Binding a PilT domain-containing protein with a nanobody

A loop tyrosine, touched by two of the starting binder's phenylalanines, is the landmark of this site on the target, a PilT domain-containing protein from the TACK group. Beside it lie helices that carry both nonpolar and charged side chains.

The target sequence is: MRLIDTSVLIEDVKKGVYEEGAISSITLIEVLRGIAPEKRVMVKELLEKSYELKSLDNEAILKYCELYDALKEKENLIRDADLLIASVAIAKNLELMTKDKDFERQKDLGLKLKLEK

The binder is a nanobody, which starts as: EVQLVESGGGLVQAGGSLRLFCAASGFTSFFVELAWLRQAPGKRREWVADILGETYTKYADSVKDRFTISRDNAKNTVSLQMNSLKPEDTAIYFCARGELFVSRSESGEDPPYTYWGQGTQVTVSS

Co-folded model of the target and the binder:
């Protein structure tokens, strides 16, 4: 099972395509904030029924801090949302599916990565 | 290519029933908002009903409790069951595909639907 990143999920939703997998709560937030406000409750429920939701739990929180320190030391920080998503993927031992090459920065830190196109 | 083709229109007496169908192609229907709209001669198109997924349905007040929208994902079709028809329901009925990222309230123009069928005529006689 893969963790589907925001970039892939947005494209799938726009195309009407379903890919089986998990999504993080961070990805859920990022998608919903782009949805018309009057549709958010309905789309949230649909996404929660369609994907396995991976919450930001204790392991992911600690992993985020570990990744932050490692990337800050190398002056290679990325957006907080992406770092949180990577932390969930690593903590849950899931391969992350994304279009965003910035995630390559965490491959040496334990991120399994599937880059799309 | 996204295509929407309506069928099932016709002439029916007031109080009668009719079922419209919309055959969709060029996309899978899982994360797609589909809708029925209608246009009487000389009037603006009005929203009738929409469906997201299989179970999230909404209806205009004027058709609530009389019309039922449903979806068959295996056949990639959407239908509109119309009961207790009134002369006021006379219109061309359109199937349309919506965009989840665009609010209906953002535009004072056409609804936020990007693909449309050619329409099917429903005529309700008294």

All structures and effects on binding are computed predictions, not measurements. Residues are numbered sequentially along each chain, without an antibody scheme. Each step substitutes binder residues in the parent sequence, meaning the best design so far, and is judged against it.

The first step is T28F, in the binder's first recognition loop, CDR1, where threonine only grazes target G16. All told, the variant is predicted to bind more weakly, and it is set aside. The phenylalanine cannot be placed reliably, so the contacts offer no explanation.

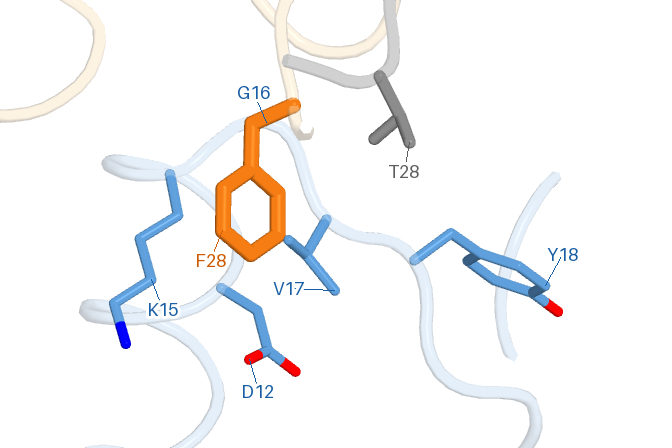
T28F laid onto the parent's pose near target G16, V17 and Y18, with the old side chain gray, the new one orange and target residues blue. In every panel, a dashed line is a polar contact in that particular model; the description keeps to bonds found in a majority of the models.

Y56N, in CDR2, replaces a tyrosine that lies against target M42, E45 and L46 and hydrogen-bonds to K49. The prediction classes this mutant as affinity-neutral, and tyrosine stays. Asparagine keeps only the contact with target M42, which suggests that the others add little in this background.

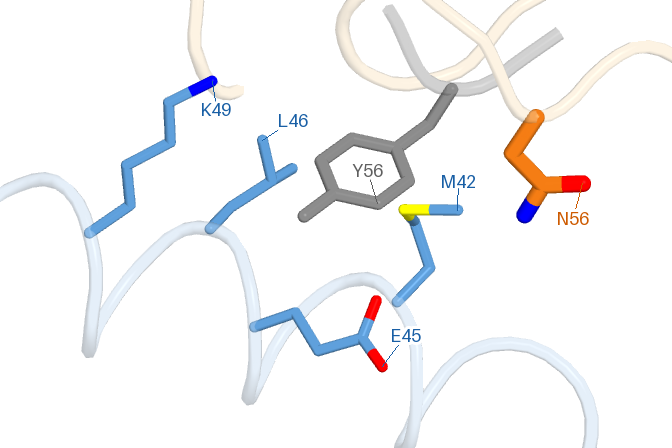
Y56N beside target M42, E45, L46 and K49.

F30P changes a CDR1 phenylalanine that rests on target Y18. Swapped into the parent sequence, it boosts predicted binding and is carried forward. Proline still touches target Y18, while binder T28 gains a hydrogen bond to that residue's backbone, and binder S29 and V32 settle against target Y18 and G16, respectively. A few contacts with the target helix are lost. Proline restricts backbone rotation, so it may hold CDR1 in a shape that fits the target loop.

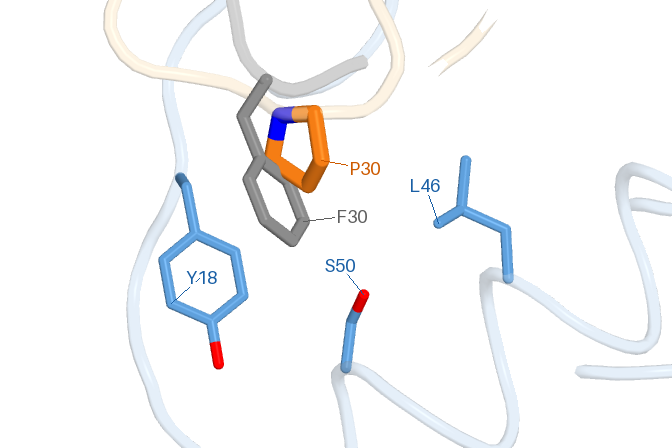
F30P with target Y18, L46 and S50.

The next step pairs F27T in CDR1 with K58M in CDR2. The phenylalanine brushes target K15 and G16, and the lysine has no lasting contact with the target. Under these substitutions, the interface is expected to weaken, so neither is kept. Threonine hydrogen-bonds to the backbone of target G16 and methionine finds no steady partner, but binder T28 and S29 lose their hydrogen bonds to the target loop. A disturbed CDR1 is a plausible cause, although the two substitutions are not separated.

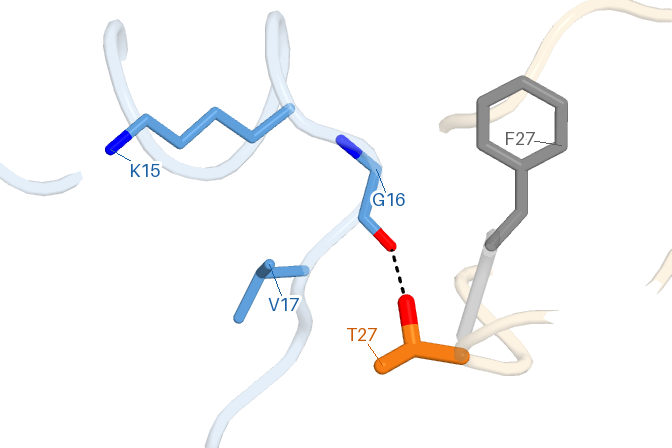
F27T near target K15, G16 and V17.

F31I alters the CDR1 residue that sits among target V13, L46, L47, S50 and Y51. By the model's reckoning, the variant is a stronger binder, and it becomes the parent sequence. Isoleucine touches just target L46 and L47. Binder L52 regains target M42 and binder L100 forms a backbone hydrogen bond with target A36, though binder P30 leaves target Y18. A smaller aliphatic group may suit this nonpolar patch by letting the other loops seat better.

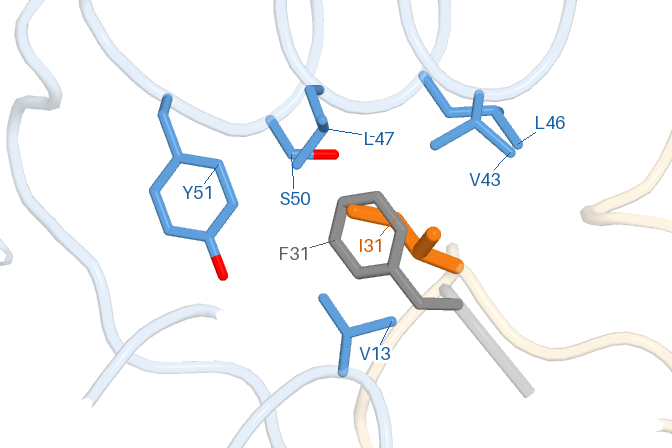
F31I among target V13, L46, L47, S50 and Y51.

V32N puts an amide in place of a CDR1 valine that skims target G16. The computed effect on binding is unfavorable, and valine remains. Asparagine lies against target G16 and hydrogen-bonds to its backbone, but binder S29 loses target Y18 and binder L100 loses its bond to target A36. The new bond may not repay these shifts and the cost of stripping water from an amide.

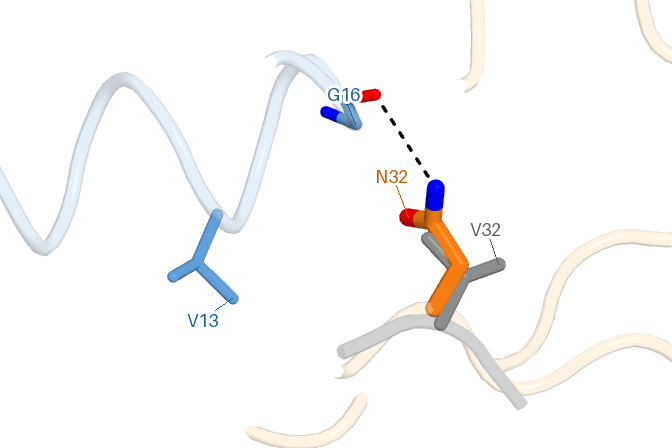
V32N next to target V13 and G16.

S29D changes a CDR1 serine that nestles against target G16, V17 and Y18 and shares a backbone hydrogen bond with G16. All told, the variant is predicted to bind far more weakly, and it is dropped. Aspartate keeps the backbone bond but loses target Y18. That modest change hardly explains so large a penalty, which may come from confining a charge in a close-fitting spot.

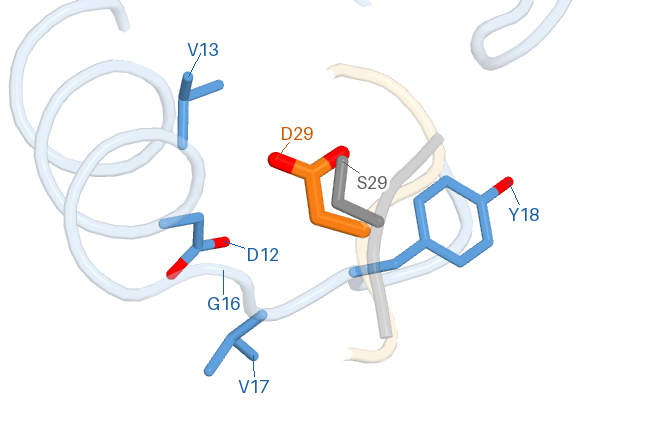
S29D with target D12, G16, V17 and Y18.

S29Y replaces the same serine, on the same target loop, with an aromatic residue. This mutant is classed as affinity-reducing in the prediction, so serine stays. Tyrosine preserves the serine's contacts, reaches target V13 and hydrogen-bonds to target Y51. However, binder T28 and L100 lose their bonds to target Y18 and A36, respectively. The ring probably gains its contacts by displacing other parts of the binder.

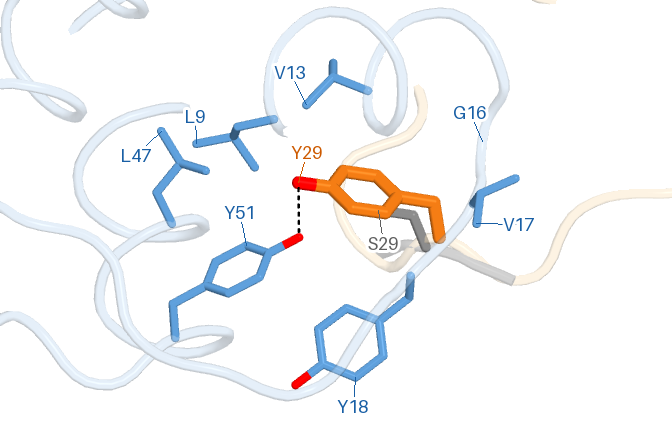
S29Y among target V13, G16, V17, Y18 and Y51.

T28Y returns to a threonine that now hydrogen-bonds to the backbones of target G16 and Y18. Placed in the parent sequence, it leaves predicted binding about the same and is not adopted. Tyrosine keeps the main-chain bond to target G16 and loses the bond to Y18. Gains elsewhere, including a bond from binder R97 to the backbone of target K15, may offset the losses.

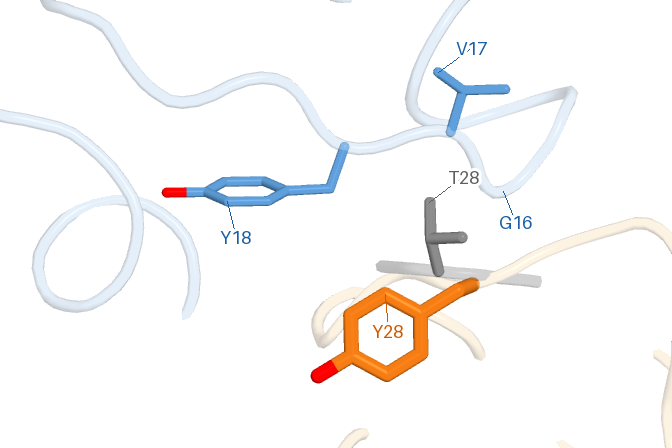
T28Y alongside target G16, V17 and Y18.

I31L moves the branch point of the side chain that meets target L46 and L47. Under this substitution, the modelled interface becomes neither clearly stronger nor weaker, and isoleucine is retained. Leucine keeps both contacts and adds target V13, while binder L52 loses target M42. The patch appears to accept either aliphatic shape.

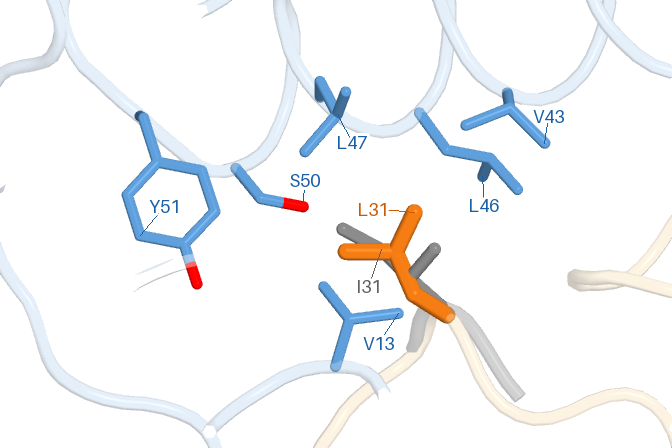
I31L facing target V13, V43, L46 and L47.

F27A removes the CDR1 ring that lightly touches target K15 and G16. By the model's reckoning, this is a far weaker binder than the parent sequence, which stands. Alanine still grazes target G16, but binder S29 loses target Y18, and binder L100 and V102 lose interactions with target A36. The phenylalanine may support the shape of the binding loops, which would also fit the earlier result involving threonine here.

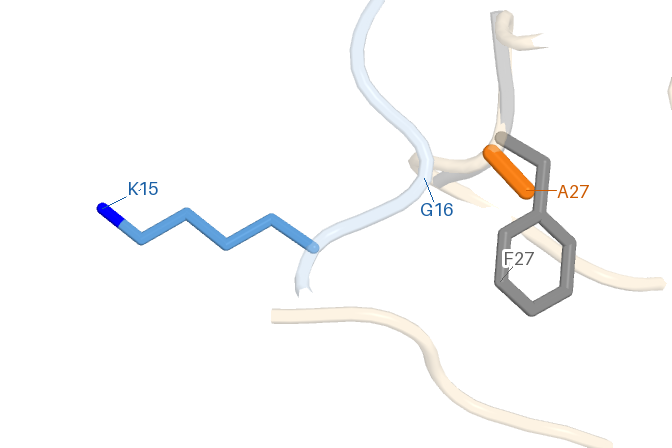
F27A near target K15 and G16.

V102T, in CDR3, adds polarity where valine leans on target A36 and shares a backbone hydrogen bond with target G34. The prediction shows essentially no effect on binding, and valine stays. Threonine has only glancing contact with both residues, suggesting that neither interaction is essential.

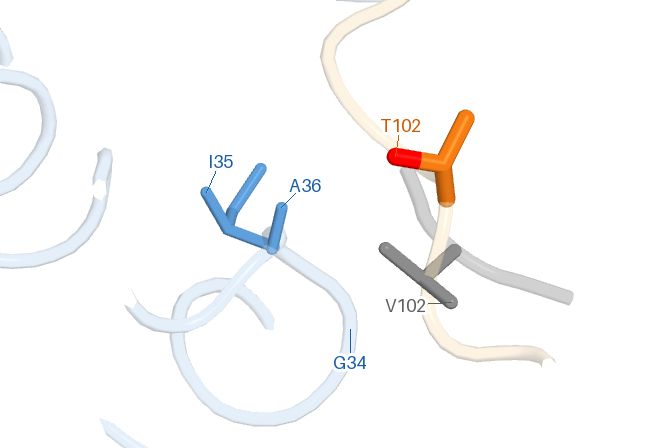
V102T beside target G34, I35 and A36.

S29V puts a branched, nonpolar residue in place of the serine lying along target G16, V17 and Y18. All told, this variant is expected to bind far more weakly, and it is discarded. Valine touches the same residues but loses the backbone bond to target G16, and contacts shift in both CDR2 and CDR3. Branching so near the main chain probably hinders the close approach that serine allows.

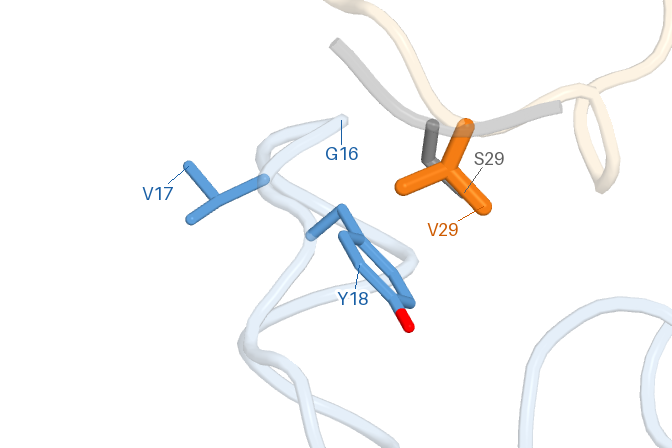
S29V against target G16, V17 and Y18.

R97Y replaces a CDR3 arginine that hydrogen-bonds to the backbones of target V13 and K14. The computed classification is affinity-reducing, and arginine is kept. Tyrosine bonds to the backbone of target G16 instead, while binder F101 loses target V31. Arginine likely suits this helix end, where exposed carbonyl oxygens welcome a positively charged donor.

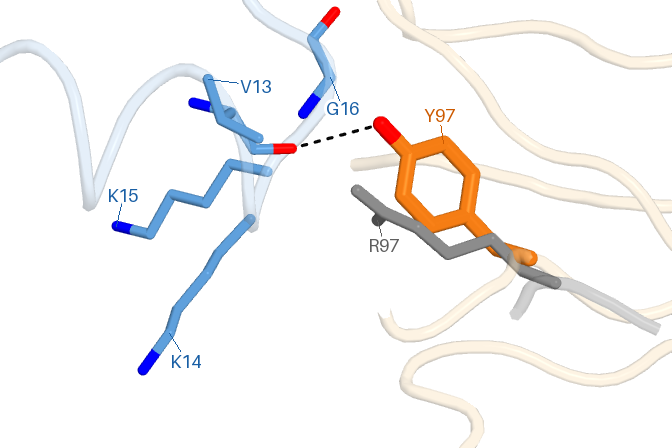
R97Y with target V13, K14, K15 and G16.

T28N and E99N come together. In CDR1 the threonine bonds to the backbones of target G16 and Y18, and in CDR3 the glutamate scarcely reaches target K39. Swapped into the parent sequence, the pair boosts predicted binding and is carried forward. Binder N28 preserves both bonds, and the backbones of binder N99 and V102 now bond to target K39. Binder R97 and L100 gain target K15 and V43, respectively, while V102 gives up target G34 and A36. Better seating of CDR3 around the target lysine may explain the gain, but neither substitution can be credited alone.

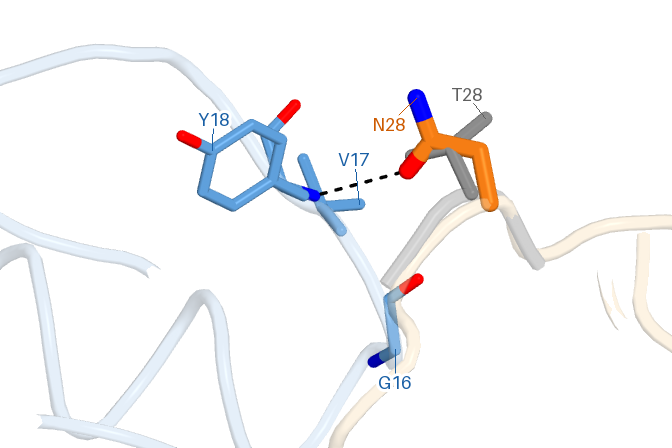
T28N beside target G16, V17 and Y18.

The best design overall carries T28N, F30P, F31I and E99N, and it is predicted to bind far better than the start, with a confidently modelled interface. Its sequence is: EVQLVESGGGLVQAGGSLRLFCAASGFNSPIVELAWLRQAPGKRREWVADILGETYTKYADSVKDRFTISRDNAKNTVSLQMNSLKPEDTAIYFCARGNLFVSRSESGEDPPYTYWGQGTQVTVSS

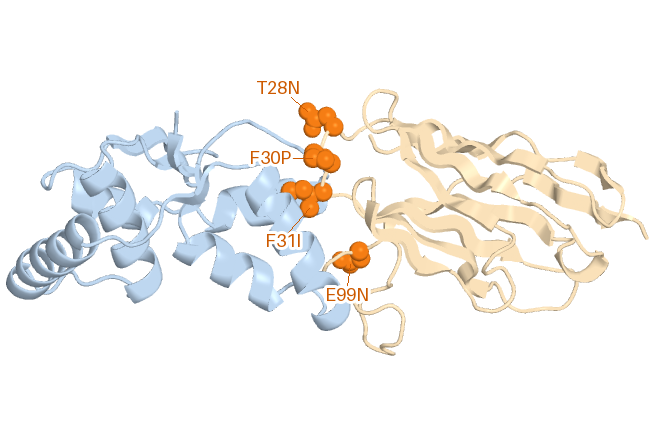
The whole final complex, with the target pale blue, the binder pale orange and the side chains that differ from the start as orange spheres.

The predictions favor a binder whose CDR1 follows the backbone of the target loop from G16 to Y18. In the binder, that means phenylalanine at 27, the small serine at 29, proline at 30 and valine rather than asparagine at 32. Either threonine or asparagine at 28 supplies hydrogen bonds to the loop, and isoleucine or leucine at 31 covers target L46 and L47.

Elsewhere, the favored binder offers R97 to the backbone of target K14 and K15, and it surrounds target K39 with a salt bridge from E33 and backbone bonds from N99 and V102. Binder L52, L100 and F101 add nonpolar packing, though these and E33 are never varied. Binder positions 56 and 102 tolerate the polar replacements tried. The predictions argue against charge, branching or bulk at 29, against removing the ring at 27, and against new side-chain contacts that come at the expense of hydrogen bonds to the target's backbone.